The nanobody covered a surface of a bacterial DUF559 domain-containing protein made up of the N-terminal loop, the helix that follows it, a short strand and part of a later helix. All structures and outcomes described here were predicted by a model, and none was measured.

Target sequence: MRYRRIRGTTPEIEAAARRLRANLTPAEATLWEALKGKQLDGFKFRCQHPVEQFILDFYCPSYKLVVEIDGEIHRDRQEYDQARTEKLETLGYRVIRFSNDEVIHNLGDVLERIRAQLRSP

Starting binder sequence: QVQLVESGGGLVQPGGSLRLSCAASGSTFNVYSYGWYRQAPGEQRESVASMFNDGVTLYADSVKGRFTISRDNAKNTVALQMNSLKPEDTAVYYCHAFDIANRIITYYWGQGTQVTVSS

Computed backbone of the complex, before any changes:
Amino acid sequence: MRYRRIRGTTPEIEAAARRLRANLTPAEATLWEALKGKQLDGFKFRCQHPVEQFILDFYCPSYKLVVEIDGEIHRDRQEYDQARTEKLETLGYRVIRFSNDEVIHNLGDVLERIRAQLRSP
Amino acid sequence: QVQLVESGGGLVQPGGSLRLSCAASGSTFNVYSYGWYRQAPGEQRESVASMFNDGVTLYADSVKGRFTISRDNAKNTVALQMNSLKPEDTAVYYCHAFDIANRIITYYWGQGTQVTVSS
């Protein structure tokens, strides 16, 4: 049987997203605590947000801005993350990426770089 | 990769029952999650039931209480017990395996089996 394209989200990916939200990594939890509740300039972010076949780490609907935390512990992910970014950009999303270290050790800079994206139309 | 073959489809009267079976081969059965989708003519493929590899199940609202998904790890099969069938259940039913890695879901599909519910 050949692969068949699935459009929109599926119940399986929505369930997977709920599981990921219940088990955030330390970097994900750190950034989420700063984004949740419209804390960053009043913009709404969603955590572990499913779209199509993807689960996005953080997503701001107003700007179609995706914020991703790369798994730097597994550095073989660079090619995967690049292909993922290209695919999301083809779908009309803007993607900004940070390492776990940046989020944990330089959160202020991370937030300022996110703000810069939100100020750009 | 994993190969899936469905069986058990057929013609049944409203209120009747069918049991679909899906045999999985070609890869490690226990690593994947499994489920059933269906597609009626002119419609998009829709989820019916799923079972994650840890046993958590999902059901479409339209089939809750009527359909039951199960798996037999010894036989590498997944089954869908369909009771109290209605004409709107008429569709091609597809077994699928799925895997969620690196925040993307990947599906593997069977060939499908026809279920027709008609007077």
């Amino acid at each position: 049987m050949r692969y068949r394209r699935i459009r929109g989200t599926t119940p399986e990916i929505e369930a997977a997203a709920r599981r990921l939200r219940a088990n955030l990594t330390p970097a994900e939890a750190t950034l989420w605590e700063a984004l949740k509740g419209k804390q960053l300039d009043g913009f709404k972010f969603r955590c572990q947000h499913p779209v199509e076949q993807f689960i996005l780490d953080f997503y701001c609907p107003s700007y179609k801005l995706v914020v991703e935390i790369d798994g730097e512990i597994h550095r073989d992910r660079q090619e995967y993350d690049q292909a993922r970014t290209e695919k999301l950009e083809t779908l009309g999303y803007r993607v900004i990426r940070f390492s776990n270290d940046e989020v944990i050790h330089n959160l202020g800079d991370v937030l300022e770089r996110i703000r810069a994206q939100l100020r750009s139309p | 990769q994993v190969q899936l073959v469905e069986s058990g489809g057929g013609l049944v009267q409203p209120g009747g029952s069918l049991r679909l079976s899906c045999a999985a081969s070609g890869s490690t059965f226990n690593v994947y999650s499994y489920g059933w989708y269906r597609q009626a003519p002119g419609e998009q493929r829709e989820s019916v039931a799923s079972m994650f590899n840890d046993g958590v199940t999902l059901y479409a609202d339209s089939v809750k209480g009527r359909f039951t998904i199960s798996r037999d790890n010894a036989k590498n099969t997944v089954a869908l017990q369909m009771n109290s069938l209605k004409p709107e259940d008429t569709a091609v039913y597809y077994c699928h395996a799925f895997d969620i890695a690196n925040r993307i879901i990947t599906y593997y599909w069977g060939q499908g089996t026809q279920v027709t519910v008609s007077s």

Numbering is sequential along each chain rather than by an antibody scheme. Each mutant was built on the running best, initially the starting binder, and compared with it.

After Phe98Ile, the binder was predicted to hold the target far more loosely. Phe98, in CDR3, had packed against the target's Glu12, and the mutant could not be placed reliably. A smaller, branched side chain may not replace the ring's flat surface.

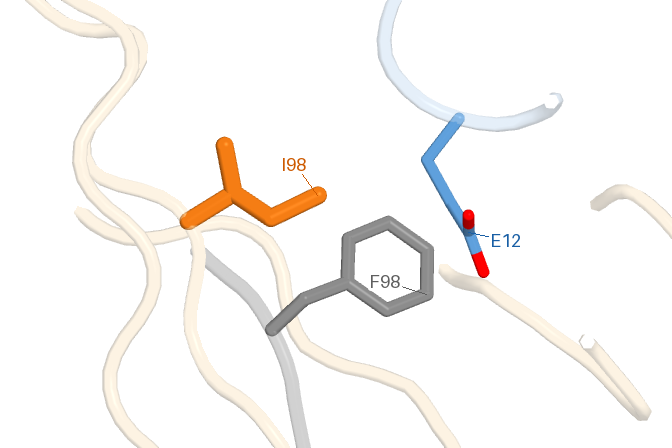
Phe98Ile beside target Glu12, with the old side chain gray, the new one orange and target residues blue. Only one of the repeated predictions is pictured each time, with dashes for its possible hydrogen bonds; the text counts only contacts that most of the models share.

The Ile105Phe and Tyr108Asp mutant's predicted grip was much looser than before. In CDR3, Ile105 had touched target Glu12, Ile13 and Gln53, pairing backbones with Gln53. Phenylalanine packed against Ile13 and Ile55 but lost that pairing. Position 108 made no stable contact in either form, although its mutation could have contributed.

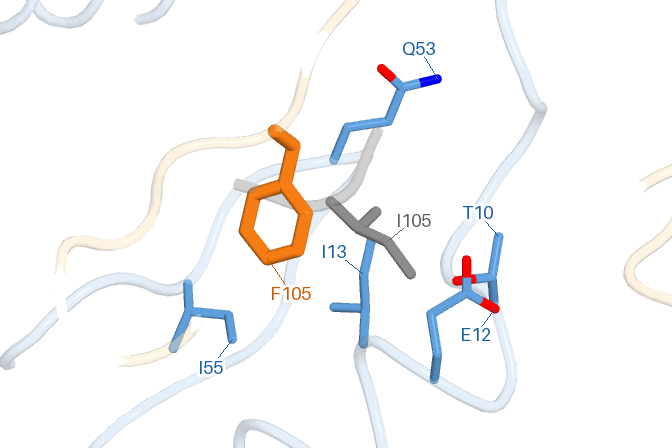
Ile105Phe with target Thr10, Glu12, Ile13, Gln53 and Ile55.

Changing the binder by Asp54Val had no net effect on predicted binding. The CDR2 aspartate had formed a salt bridge with target Arg19, which valine only grazed. That bridge therefore seemed dispensable.

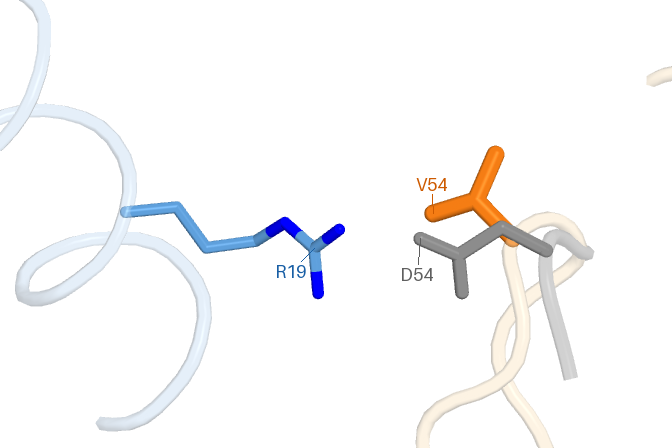
Asp54Val with target Arg19.

With Ser50Asn and Tyr108Arg, computed binding went down sharply. Ser50, in CDR2, had hydrogen-bonded to target Glu12, whereas the longer asparagine merely rested against it. Arg108 found no lasting partner. The lost bond was a plausible cause, but the mutations were not separated.

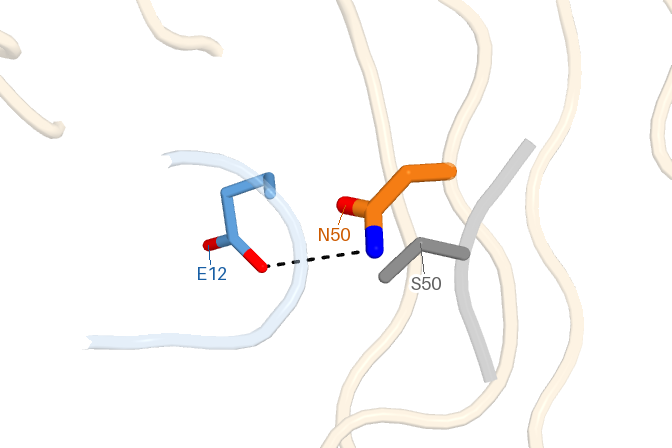
Ser50Asn with target Glu12.

In the presence of Asn102Ile and Arg103Ile, predicted binding was greatly diminished. In CDR3, Asn102 had hydrogen-bonded to target Arg77 and Tyr80, while Arg103 had formed a salt bridge with Asp57 and packed against Leu20 and Ile55. No dependable complex emerged, perhaps because isoleucine side chains offer neither charge nor hydrogen bonds.

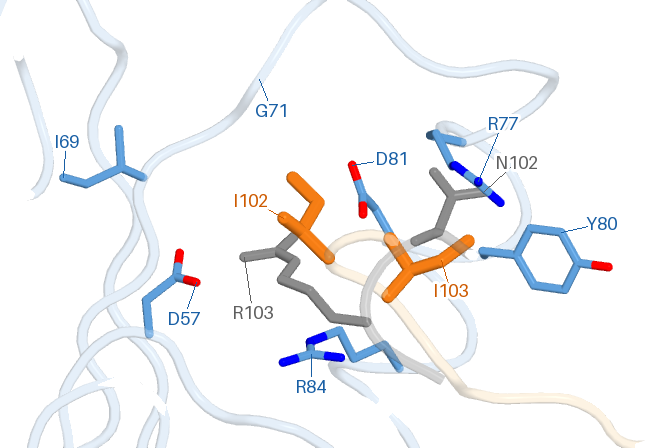
Asn102Ile and Arg103Ile with target Asp57, Arg77, Tyr80 and Arg84.

The binder bearing Ile105Ala and Tyr107His was expected to stick far worse than the running best. Tyr107, in CDR3, had lain against target Ile6 and Thr10 and hydrogen-bonded to Thr10 and Glu12. Both replacements were shorter and may have fallen short of their partners, but the mutant's position was uncertain.

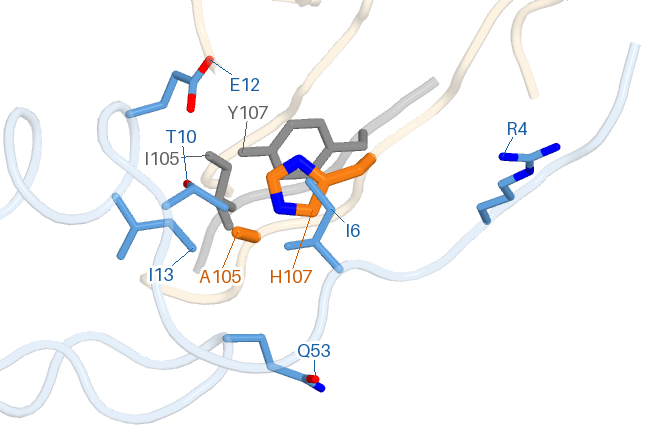
Ile105Ala and Tyr107His with target Ile6, Thr10, Glu12, Ile13 and Gln53.

After Phe52Trp and Tyr107Lys, the modelled hold was much weaker. Phe52, in CDR2, had covered Glu12, Ala15 and Arg19 on the target's first helix. Tryptophan added bulk there, while lysine removed the ring and hydroxyl at 107. Either could explain why no binding mode was well supported.

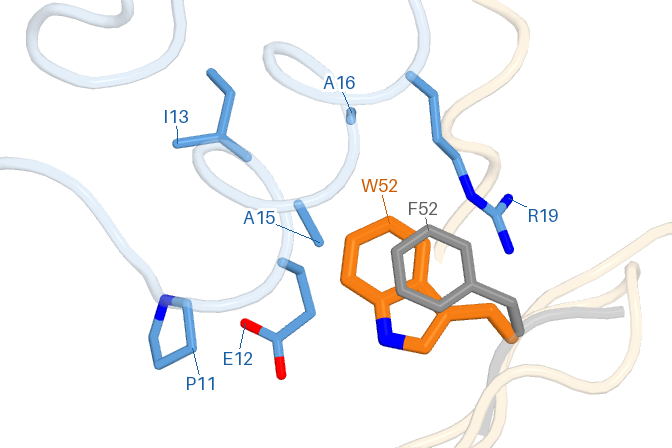
Phe52Trp laid onto the earlier design's pose, with target Glu12, Ala15, Ala16 and Arg19.

The Ile100Tyr mutant's predicted grip was about as tight as before. The CDR3 isoleucine had touched target Ala16, and tyrosine also reached Leu20 and hydrogen-bonded to Arg19. Losses elsewhere, including framework packing against target Arg4, may have offset these gains. The starting binder remained the running best.

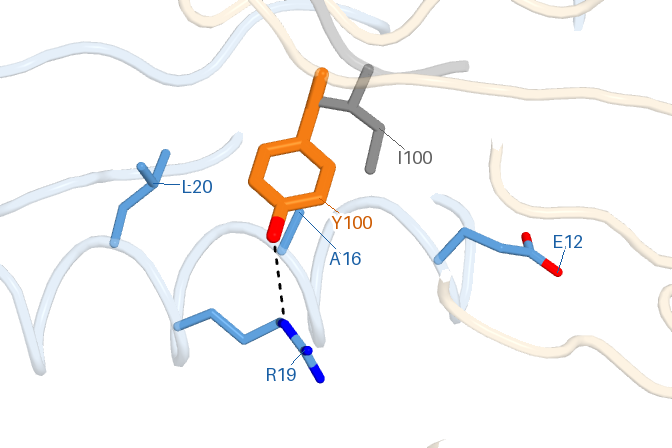
Ile100Tyr with target Ala16, Arg19 and Leu20.

Changing the binder by Ile104Phe enhanced predicted binding, and the mutation was carried forward. Both the old and new CDR3 side chains packed against Gln53 and Phe54 at the target's strand. The contacts alone did not explain the gain, though a ring may fit that surface more closely.

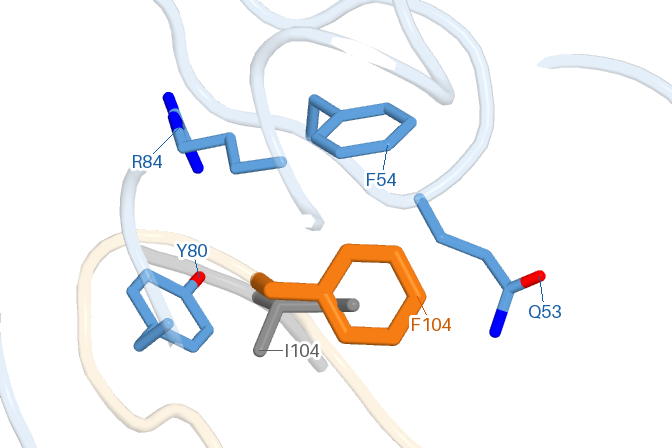
Ile104Phe with target Gln53, Phe54, Tyr80 and Arg84.

When Arg103Lys was added, computed binding went up, and this mutant became the running best. Lysine kept the salt bridge to target Asp57, the packing against Leu20 and Ile55, and the backbone bonds to Ile55 and Arg84. It gained a salt bridge to Glu28 and a hydrogen bond to Gln48, and avoided arginine's close approach to the positively charged Arg77. Its compact amine probably suited this acidic site better.

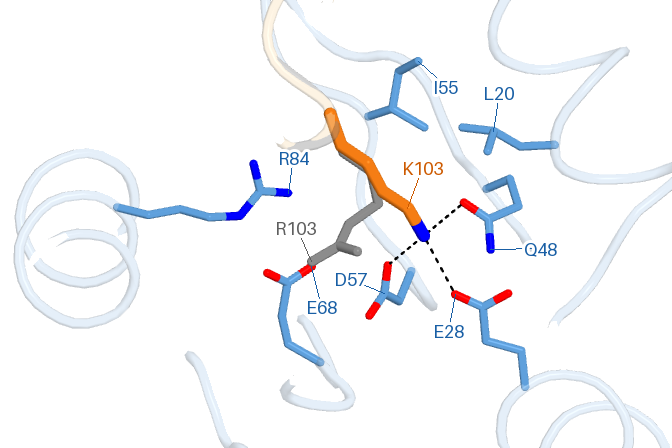
Arg103Lys with target Leu20, Glu28, Gln48, Ile55 and Asp57.

In the presence of Asp54Asn and His96Asn, predicted binding was enhanced, and both were retained. Asn54 gave up the salt bridge to target Arg19, and Asn96, in CDR3, lost histidine's marginal contact with Glu12. The binder's Tyr107 packed against target Ile6 again. These small shifts did not clearly explain the gain, and neither mutation could be credited alone.

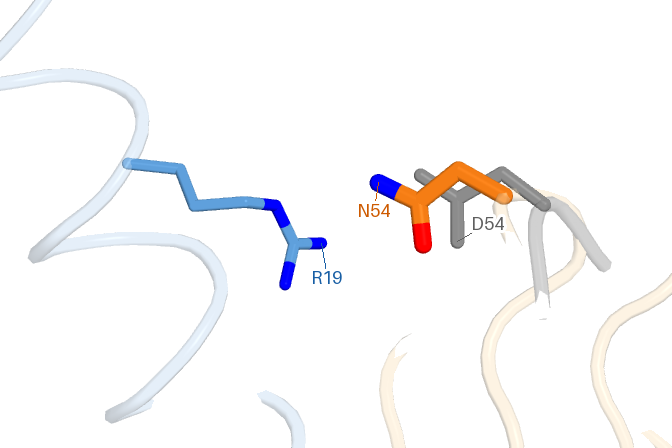
Asp54Asn with target Arg19.

The binder bearing Leu58His was predicted to stick far worse than the running best. Leu58, in CDR2, had spanned target Pro11 and Ala15, whereas histidine touched only Pro11. The binder's Ser50 also lost its hydrogen bond to Glu12. A polar ring apparently suited this nonpolar patch poorly.

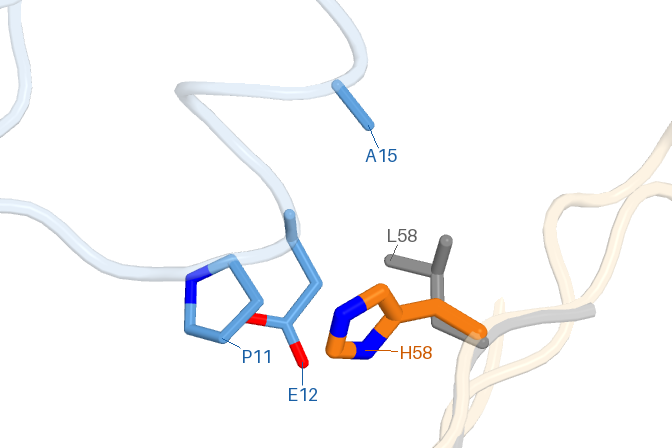
Leu58His with target Pro11, Glu12 and Ala15.

After Lys103Asp, the binder was expected to hold on far more loosely. The mutant had no reliable placement. A short, negative side chain would forfeit lysine's salt bridges and probably be repelled by target Glu28 and Asp57.

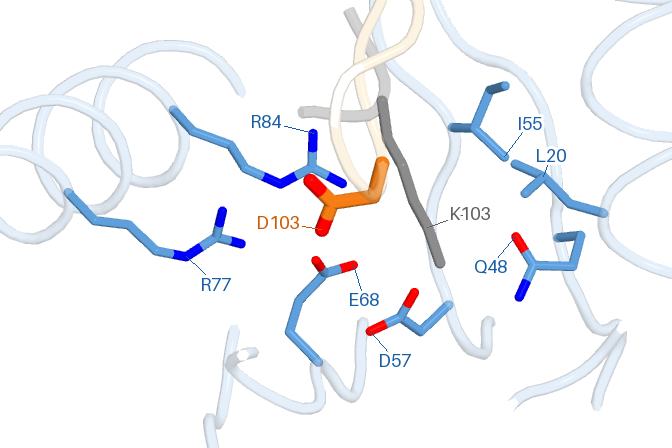
Lys103Asp with target Leu20, Gln48, Ile55 and Asp57.

The Lys103Tyr and Tyr107Lys mutant's modelled grip was much looser than before. The exchange took the positive charge from the target's acidic site and the ring from beside Ile6 and Thr10. The resulting complex was too uncertain to interpret, and either loss may have sufficed.

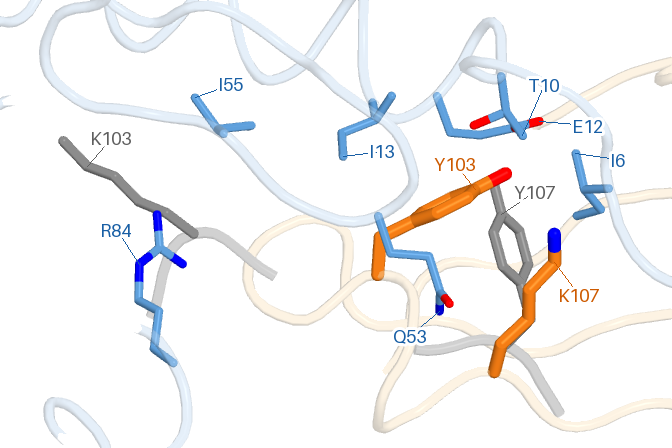
Lys103Tyr and Tyr107Lys laid onto the earlier design's pose, with target Ile6, Thr10, Glu12 and Ile55.

Changing the binder by Phe104Trp severely impaired predicted binding. Tryptophan still touched target Gln53 and Phe54 and extended to Tyr80, Ala83 and Arg84. However, the binder lost backbone hydrogen bonds from Asn102 to Arg84 and from Ile105 to Gln53, although its backbone pairing with Gln53 persisted. The larger ring may have displaced the loop.

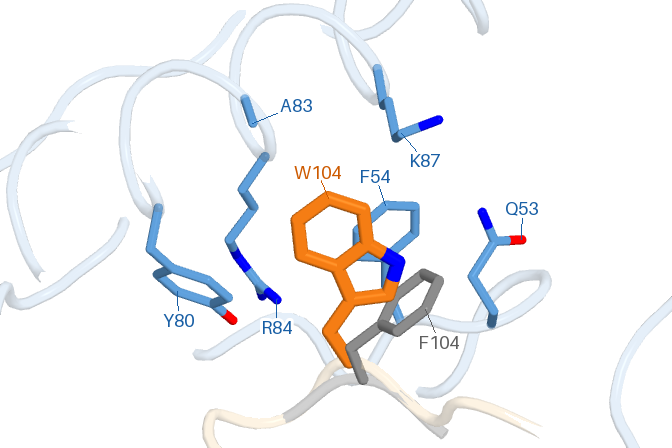
Phe104Trp with target Gln53, Phe54, Tyr80, Ala83 and Arg84.

With Phe98Asn and Ile105Asn, computed binding went down steeply. Small polar amides replaced the side chains that had packed against target Glu12, Ile13 and Gln53, and no credible arrangement was found. Loss of nonpolar surface at either position was a likely cause.

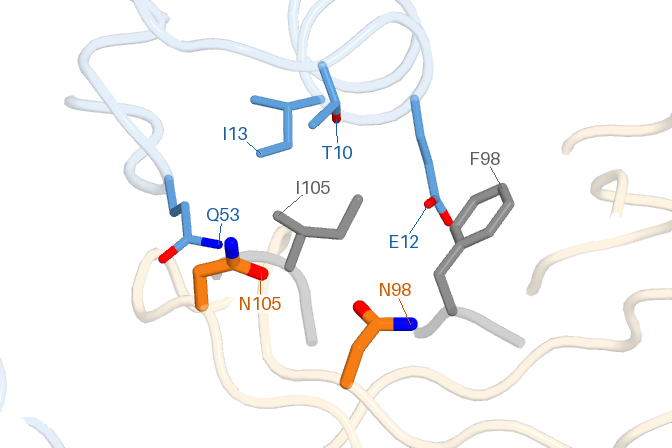
Phe98Asn and Ile105Asn with target Thr10, Glu12, Ile13 and Gln53.

In the presence of Ile105Glu, predicted binding was greatly diminished, and the binder's position was again unresolved. Glutamate would put a negative charge against the target's nonpolar Ile13 and near Glu12. This single mutation showed that position 105 was sensitive by itself.

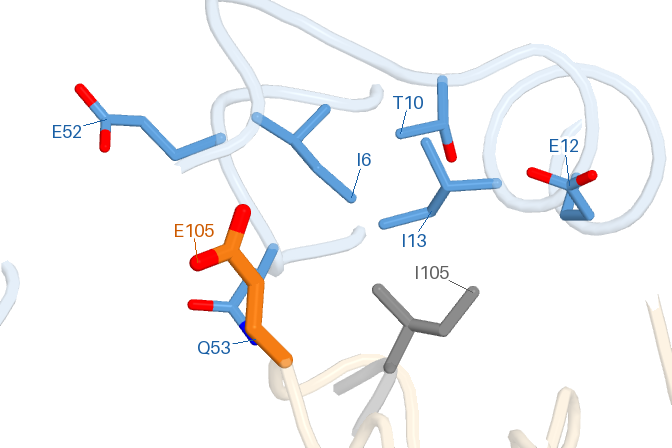
Ile105Glu laid onto the earlier design's pose, with target Glu12, Ile13, Glu52 and Gln53.

The binder bearing Phe52Ile was predicted to stick worse than the running best. Isoleucine maintained none of the ring's contacts with target Glu12, Ala15 and Arg19, and the binder's Leu58 lost touch with Ala15. Hydrophobicity without sufficient reach seemed inadequate here.

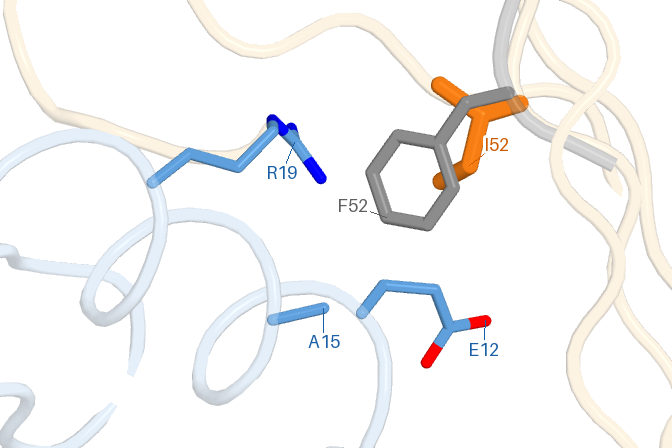
Phe52Ile with target Glu12, Ala15 and Arg19.

After Lys103Asp and Phe104Ile, the expected hold was far weaker, with no trustworthy model of the complex. The mutations reversed the charge facing target Glu28 and Asp57 and removed the ring beside Phe54. Lys103Asp had been very damaging alone, so the reversion at 104 was not needed to explain the result.

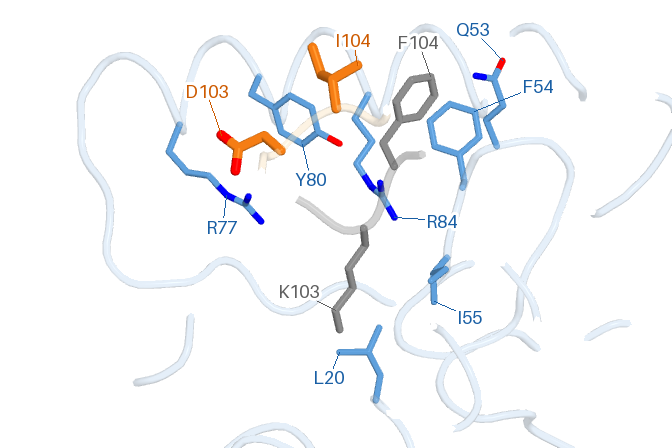
Lys103Asp and Phe104Ile laid onto the earlier design's pose, with target Leu20, Gln53, Phe54 and Ile55.

The best design overall carried Asp54Asn, His96Asn, Arg103Lys and Ile104Phe. Its interface was modelled with confidence, and it was predicted to bind far better than the starting binder.

Final binder sequence: QVQLVESGGGLVQPGGSLRLSCAASGSTFNVYSYGWYRQAPGEQRESVASMFNNGVTLYADSVKGRFTISRDNAKNTVALQMNSLKPEDTAVYYCNAFDIANKFITYYWGQGTQVTVSS

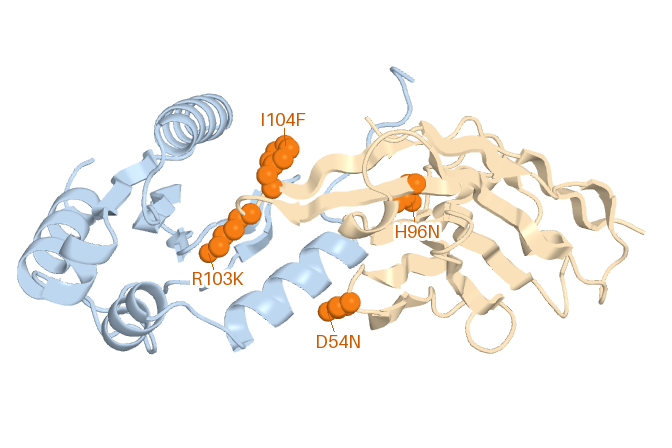
The final complex, with the target pale blue, the binder pale orange and side chains that differ from the start as orange spheres.

Along the target's strand, the predictions favored a CDR3 that paired backbones with Gln53 and Ile55. They favored a positive side chain at binder position 103, preferably lysine, facing target Glu28 and Asp57. At 104, phenylalanine was preferred to both isoleucine and tryptophan, and at 105 every mutant that replaced the isoleucine beside target Ile13 fared much worse.

On the first helix, the predictions favored the binder's phenylalanines at 52 and 98 and its leucine at 58 over target Pro11 and Ala15. The best design also surrounded target Glu12 with hydroxyls from Tyr37, Ser47, Ser50 and Tyr107, although only the last two were mutated, and never alone. Positions 54 and 100 tolerated change, and a salt bridge to target Arg19 appeared unnecessary. The predictions argued against negative charge at 103 or 105, histidine at 58, isoleucine in place of the rings at 52 or 98, and added bulk that gained packing at the expense of backbone hydrogen bonds.